# Substitutions in a minibinder against a glutaredoxin domain-containing protein

The target is a glutaredoxin domain-containing protein with this sequence: MNAVIYSNGSQECERMASLLKSLGGEFHEYKLDQHFTKQQFQMEFGGDAHYPQCAIGNKHIGDLKETLKYLSDRGMLL

The starting minibinder has 79 residues: NSGKKYLNRLMRLAKYLRKKMKGKRLKTAAKILEITIEGFPSDEEAKKHLPKVEKLIKKAIKEGSLEAIKKAMKYIIAL

Co-folded model of the target and the binder:
Amino acid sequence: MNAVIYSNGSQECERMASLLKSLGGEFHEYKLDQHFTKQQFQMEFGGDAHYPQCAIGNKHIGDLKETLKYLSDRGMLL
Amino acid sequence: NSGKKYLNRLMRLAKYLRKKMKGKRLKTAAKILEITIEGFPSDEEAKKHLPKVEKLIKKAIKEGSLEAIKKAMKYIIAL
């Protein structure tokens, strides 16, 4: 699985990373103010979007709950 | 802390489940269940669903099965 996490370093972001690691896929973590700006994040995901956001194969999936549902629906969560 | 009372109660139970599970597959499933529980948006949401979620985790502890853990996980994800 080719996944990307957009992260601000919060505990929720760490949980997303832990989830993807537990599933054994390759993922990359982009960090706020290192790889993207808040403005770039808001432009991409909306002014009300919160961290983290996940993309898989260039498809925006969403936050932790949306990612869990996406994976569960596809039988990828176990 | 008053902000995480029910979340902490569920997390304690889920960590006990993980301790009791045998093998990497069951322990991984239990870890993902912990992550799912931590995803509750508030302690009030955890409180609202506490009776059912505790029942599902306790069933998973008793059965020691992947299917029981997955049932608890799917219930929480669907909320």
């Amino acid at each position: 699985m080719n996944a990307v996490i957009y992260s601000n370093g919060s505990q929720e972001c760490e949980r997303m990373a832990s989830l993807l690691k537990s599933l054994g896929g390759e993922f990359h973590e982009y960090k706020l103010d290192q790889h993207f700006t808040k403005q770039q994040f808001q432009m991409e995901f909306g002014g009300d979007a919160h961290y983290p956001q996940c993309a898989i194969g260039n498809k925006h999936i969403g936050d932790l709950k949306e990612t869990l549902k996406y994976l569960s629906d596809r039988g990828m969560l176990l | 802390n008053s902000g995480k009372k029910y979340l902490n109660r569920l997390m304690r139970l889920a960590k006990y489940l993980r301790k009791k599970m045998k093998g990497k597959r069951l322990k991984t499933a239990a870890k993902i269940l912990e992550i799912t529980i931590e995803g509750f948006p508030s302690d009030e949401e955890a409180k609202k669903h506490l009776p059912k979620v505790e029942k599902l985790i306790k069933k998973a502890i008793k059965e020691g099965s992947l299917e029981a853990i997955k049932k608890a996980m799917k219930y929480i994800i669907a909320l």

All structures here are predictions, and every change in binding is computed from them by a model rather than measured.

## Binder Ile32 and target Leu19 and Leu78

The first candidate carries I32E and is expected to be a far weaker binder than the start. Ile32, on the binder's second helix, rests against target Leu19 in a helix and target Leu78 in a loop. With glutamate there, the model cannot place the binder on the target with confidence. The likely reason is that a carboxylate gives up water to sit between leucines and finds no polar partner in return. The start remains the running best.

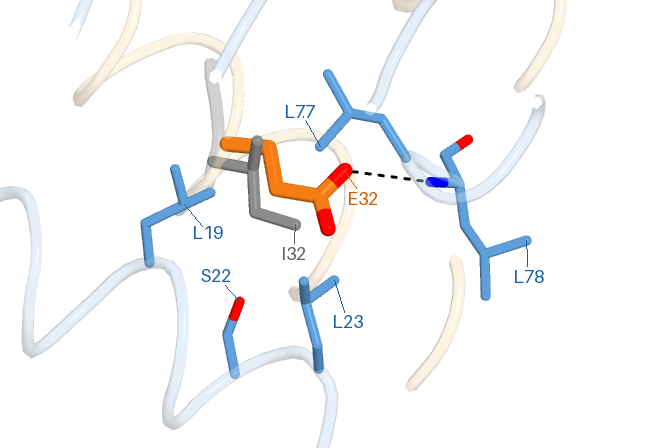
I32E is shown with the old side chain in gray, the new one in orange, and target Leu19, Ser22, Leu23, Leu77 and Leu78 in blue. The close-ups each come from a single predicted structure, whose polar contacts are dashed; some don't hold up in repeat predictions, and the text doesn't count them.

With I32Y at the same position, predicted binding is again far weaker. No reliable bound arrangement emerges, so there are no tyrosine contacts to compare with those of isoleucine. Tyrosine has plenty of nonpolar surface, which suggests that shape matters too: a long, flat ring tipped with a hydroxyl may not fit where a compact branched chain does. Ile32 stays.

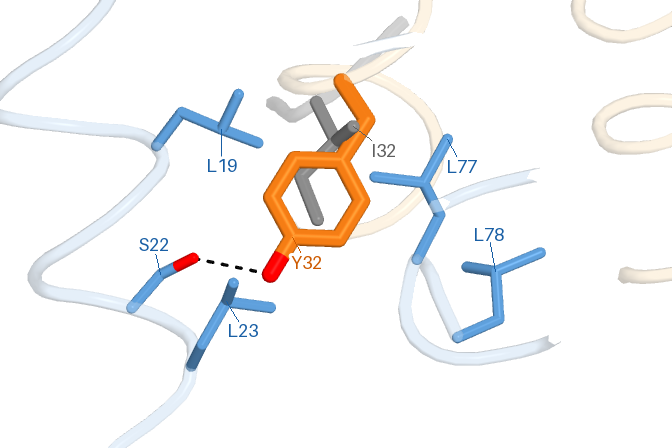
I32Y is shown among target Leu19, Ser22, Leu23, Leu77 and Leu78.

## The binder's C-terminal end and the contacts at target Arg15 and Ser18

The substitution I77Q makes the modelled interaction much weaker. Ile77, on the binder's fourth helix, lies against Leu68 and Lys69 of a target helix, and with glutamine the binder's placement becomes uncertain. Lysine has a long hydrocarbon stem beneath its charge, so this patch is probably more nonpolar than it first appears and poorly served by an amide. The candidate is dropped.

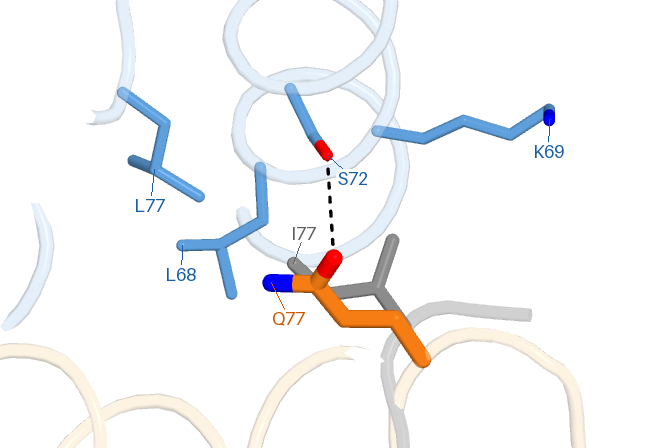
I77Q is shown beside target Leu68, Lys69, Ser72 and Leu77.

The next candidate, E38Q/L79Q, is expected to be a stronger binder and becomes the running best. On the second helix, binder Glu38 lies along target Arg15 and forms a salt bridge with it; Gln38 keeps the packing without the charge pair. At the binder's last position, the backbone of Leu79 hydrogen-bonds to target Lys65, whereas Gln79 only grazes that residue. These contacts do not explain the gain. A neutral amide may be cheaper to bury partly at 38, or a polar residue may suit the chain end, but neither substitution is tested alone. Both are carried forward.

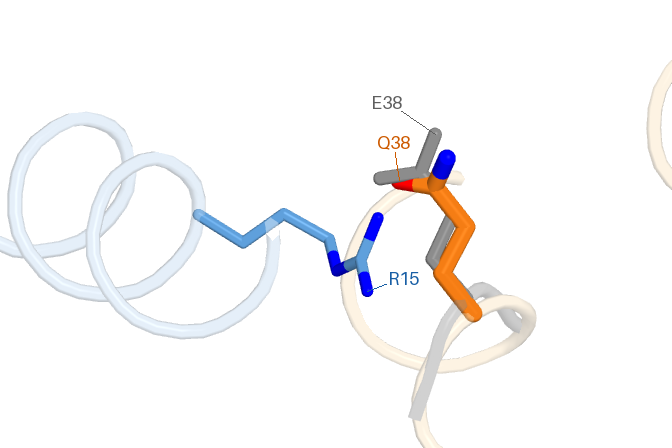
E38Q is shown next to target Arg15.

On this new background, I77E gives far weaker predicted binding. Where isoleucine covers target Leu68 and Lys69, glutamate leaves the model without a trustworthy complex. The nearby lysine might seem to invite an acid, but both glutamine and glutamate fare badly here, which points to nonpolar packing as the job of this position. The running best is unchanged.

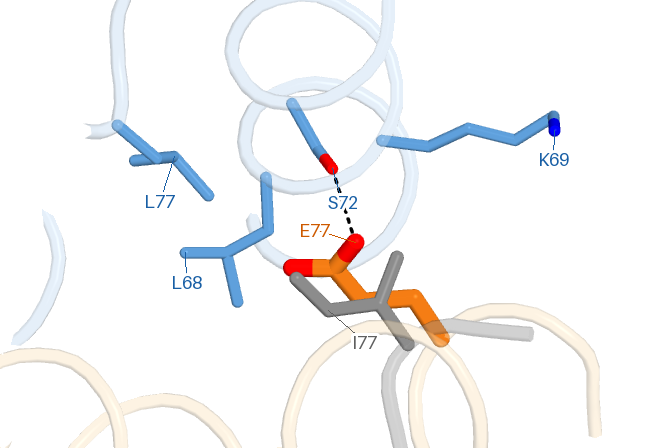
I77E is shown with target Leu68, Lys69, Ser72 and Leu77.

The modelled interaction also gets much weaker with K31S/I77S. Binder Lys31, on the second helix, hydrogen-bonds to target Ser18, while Ser31 has no lasting contact. Ser77 only skims target Leu68, Lys69, Ser72 and Leu77. Packing is also lost between binder Thr28 and target Ser22, and between binder Ile32 and target Leu19. The earlier results at 77 make the missing isoleucine a plausible cause, although the share of K31S cannot be separated. Neither substitution is kept.

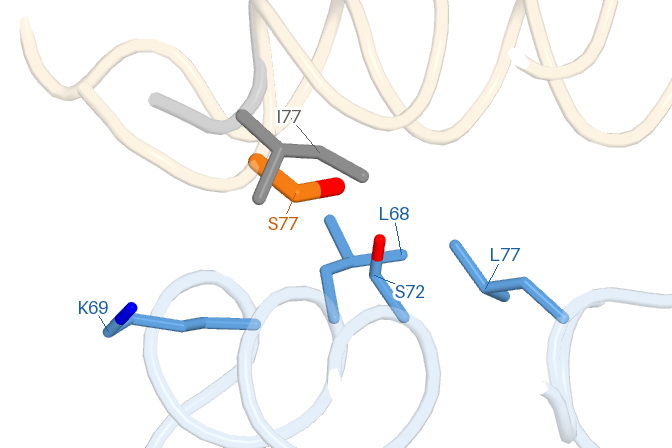
I77S is shown facing target Leu68, Lys69, Ser72 and Leu77.

## Around target Lys65, Leu68 and Leu78

T36M, on the second helix, weakens predicted binding. Threonine and methionine both sit against target Leu68, but with methionine present, binder Ile77 loses its own contact with that leucine, and binder Ile32 loses its packing against target Ser22. The longer side chain may crowd a surface that the two binder helices share, so that added hydrocarbon comes at the expense of its neighbors. Thr36 is retained.

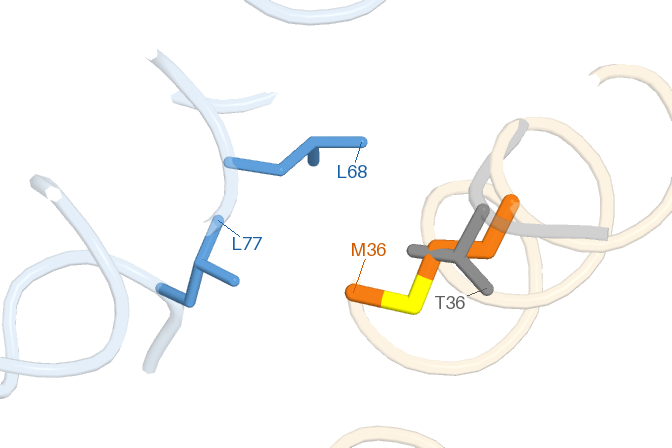
T36M is shown near target Leu68 and Leu77.

A candidate with Q79W is expected to be a weaker binder than the running best. Binder Gln79 has a glancing contact with target Lys65, and tryptophan finds no steady partner at all. Elsewhere, target Leu78 gains contact with binder Ala29 and Met73 while losing it with Ile32. A large aromatic group probably offers little if it has no surface to cover, though the contacts leave the cause of the decline unclear. Gln79 stays.

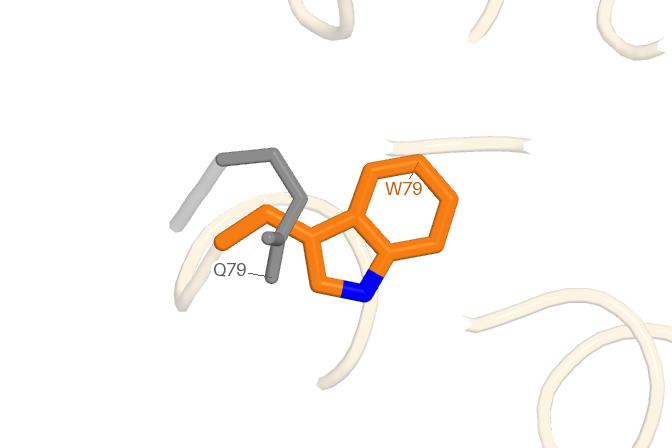
Q79W is shown with no target residue near enough to be drawn.

For K70V/Q79D, predicted binding is far weaker. Binder Lys70, on the fourth helix, leans on target Leu78 and hydrogen-bonds to its backbone. Valine keeps the packing, but its side chain cannot make that bond. Asp79, like the glutamine it replaces, only brushes target Lys65, and binder Ile32 no longer packs against target Ser22. Either substitution, or the combination, could be responsible, and both are set aside.

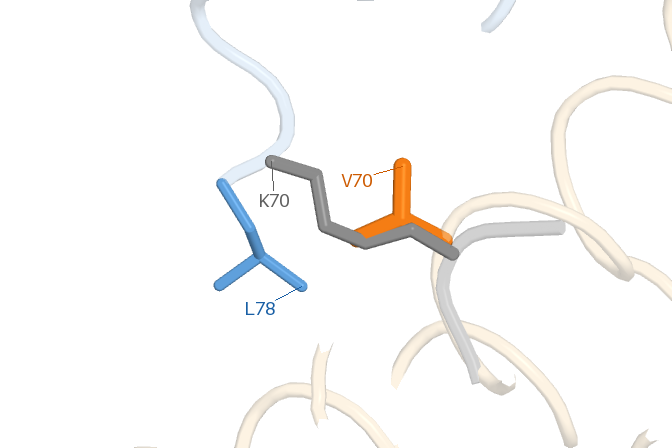
K70V is shown beside target Leu78.

With K70D alone, the modelled interaction gets stronger, and this candidate becomes the running best. Asp70 still rests on target Leu78 without the backbone hydrogen bond, and that leucine gains binder Met73 as a partner while losing Ile32. The bond therefore looks dispensable, and its loss alone is unlikely to explain the previous result. The gain may reflect a different seating of the target's terminal loop or the change in charge. Since a similar exchange of partners accompanies the weaker prediction for Q79W, the contacts do not settle the matter.

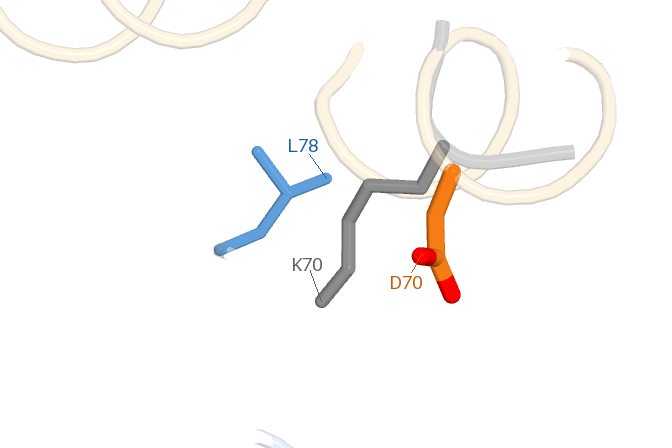
K70D is shown next to target Leu78.

## Along the binder's second helix

Adding R25F to the running best, now E38Q/K70D/L79Q, makes predicted binding much weaker. Binder Arg25 only just reaches target Leu78, and phenylalanine holds no consistent contact with the target. Binder Leu66 comes to lie on Leu78, while binder Ile35 loses its packing against target Leu64. That loss is far along the helix from the substitution, which suggests that the ring alters how the whole binder sits. Arg25 is kept.

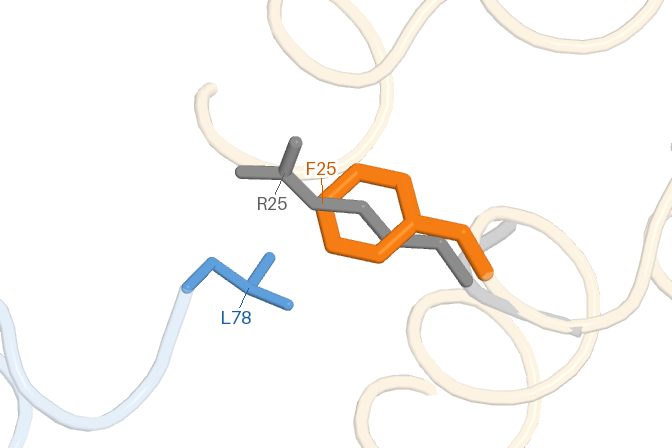
R25F is shown with target Leu78.

The G39T candidate is expected to be a stronger binder and takes over as the running best. Binder Gly39 has no side chain and makes no steady contact, whereas threonine reaches target Leu64 and Lys65. Binder Thr36, one turn away, also picks up packing against target Leu68. A small branched side chain seems to fill space that glycine leaves empty, without displacing its neighbors. Replacing a flexible glycine may steady the helix as well.

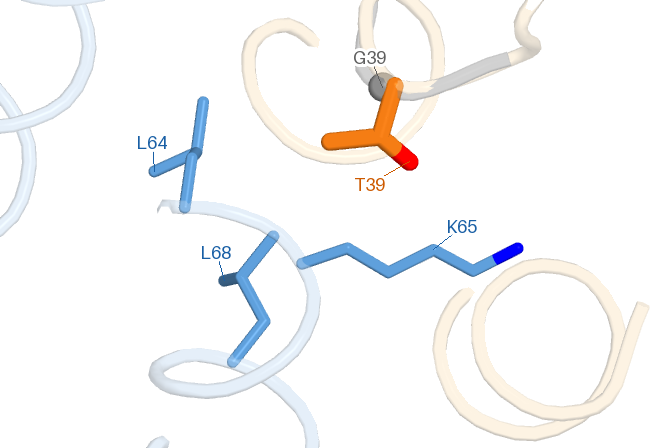
G39T is shown against target Leu64, Lys65 and Leu68.

R25K leaves predicted binding about the same. The faint contact between binder Arg25 and target Leu78 disappears, and lysine makes no regular contact in its place. That contact apparently contributes little, so the large drop with phenylalanine more likely comes from exchanging a flexible, charged side chain for an aromatic one. The running best keeps arginine.

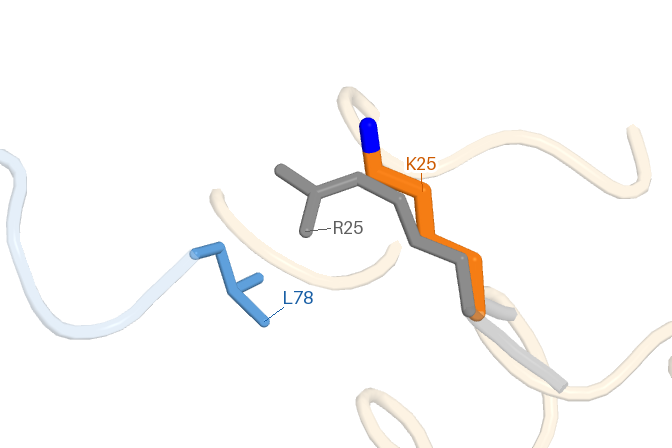
R25K is shown with target Leu78.

With T28I, the modelled interaction is essentially unchanged. Both side chains lie against target Ser22, and both branch at the first side-chain carbon. They probably present a similar shape to the serine, which has little nonpolar surface to reward extra hydrocarbon. Binder Thr28 stays.

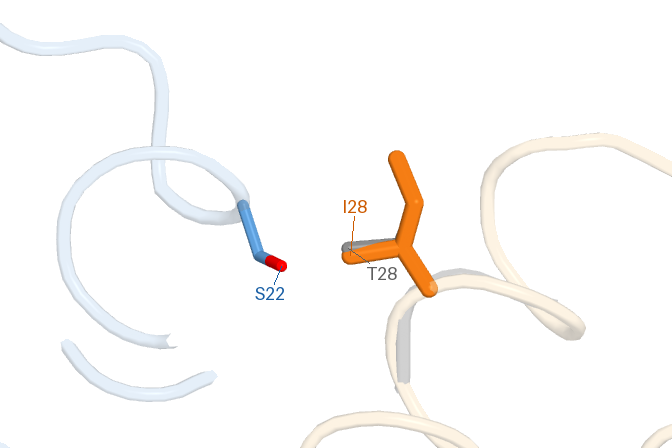
T28I is shown beside target Ser22.

Predicted binding becomes far weaker with T39R. Binder Thr39 sits against target Leu64 and Lys65, while arginine lies on Lys65 and Leu68 instead. Binder Ile35 also loses its contact with Leu64, and binder Thr36 its contact with Leu68. Arginine is probably too long for the space that threonine fills, and its positive charge may be unwelcome next to a target lysine. Threonine is retained.

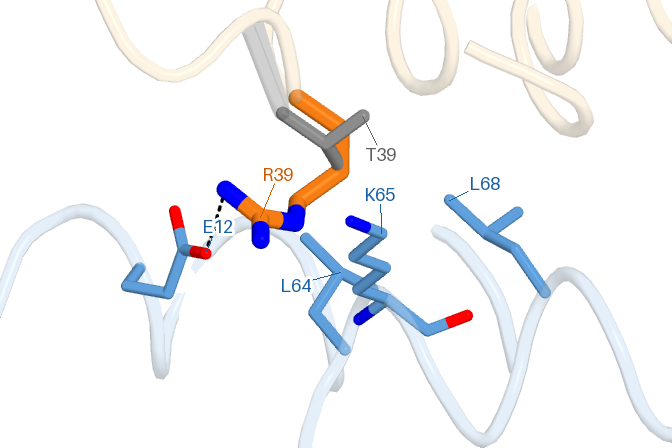
T39R is shown among target Glu12, Leu64, Lys65 and Leu68.

A candidate carrying K31R is expected to bind about as well as the running best. In this background, binder Lys31 makes only marginal contact with target Ser18 and Ser22, and arginine does the same. Exchanging one long, positive side chain for another seems to matter little at the rim of the interface, and the substitution is not carried forward.

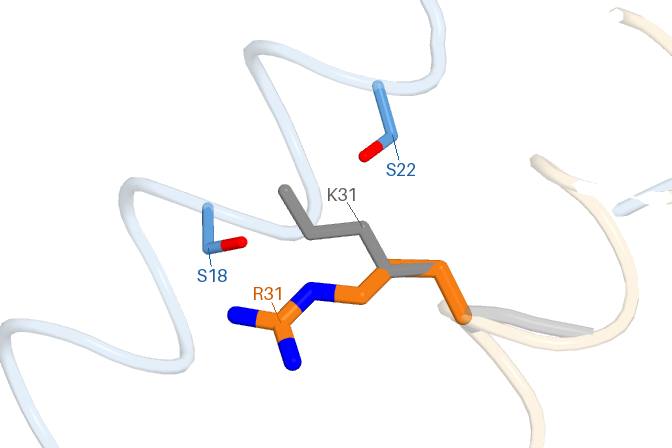
K31R is shown near target Ser18 and Ser22.

## The interface as a whole

The best design overall carries E38Q/G39T/K70D/L79Q. It is expected to be a far stronger binder than the start, and its interface is predicted with confidence.

Its sequence is: NSGKKYLNRLMRLAKYLRKKMKGKRLKTAAKILEITIQTFPSDEEAKKHLPKVEKLIKKAIKEGSLEAIDKAMKYIIAQ

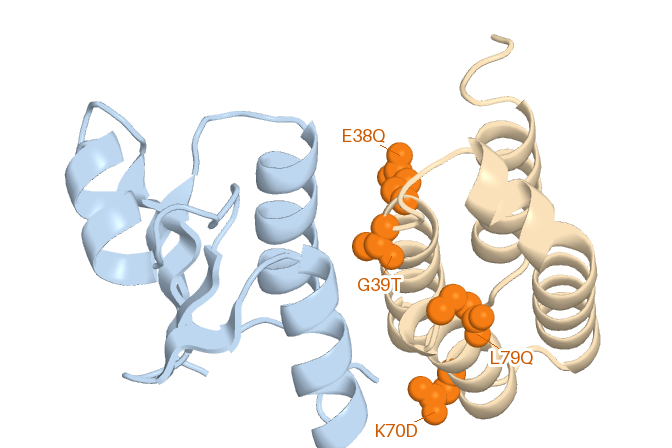
The whole final complex is shown with the target in pale blue, the binder in pale orange, and the side chains that differ from the start as orange spheres.

The predictions favor a binder that covers the target's leucines with compact nonpolar side chains from two helices. Binder Ile32 meets target Leu19, Ser22 and Leu77, and binder Ile77 meets target Leu68 and Lys69. Isoleucine is preferred over every alternative tried at these positions. Binder Ile35 covers target Ser18, Leu19 and Leu64, while binder Ala29 and Met73 contact the target's terminal loop, although none of these is varied.

Beside that core, small side chains are favored: threonine at binder position 36 against target Leu68, and threonine at 39 against target Leu64 and Lys65. Toward the edges, aspartate is preferred to lysine at binder position 70. Glutamines at 38 and 79 are favored as a pair, with Gln38 both lying along target Arg15 and hydrogen-bonding to it in the final model. Binder positions 25 and 31 accept either lysine or arginine, and 28 accepts threonine or isoleucine.

The predictions argue against an acid or a bulky ring at binder position 32, polar or acidic residues at 77, long side chains at 36 and 39, and aromatic groups at 25 and 79, where they find no steady partner. Above all, they favor filling empty space with a side chain just large enough for it while leaving the isoleucine core in place.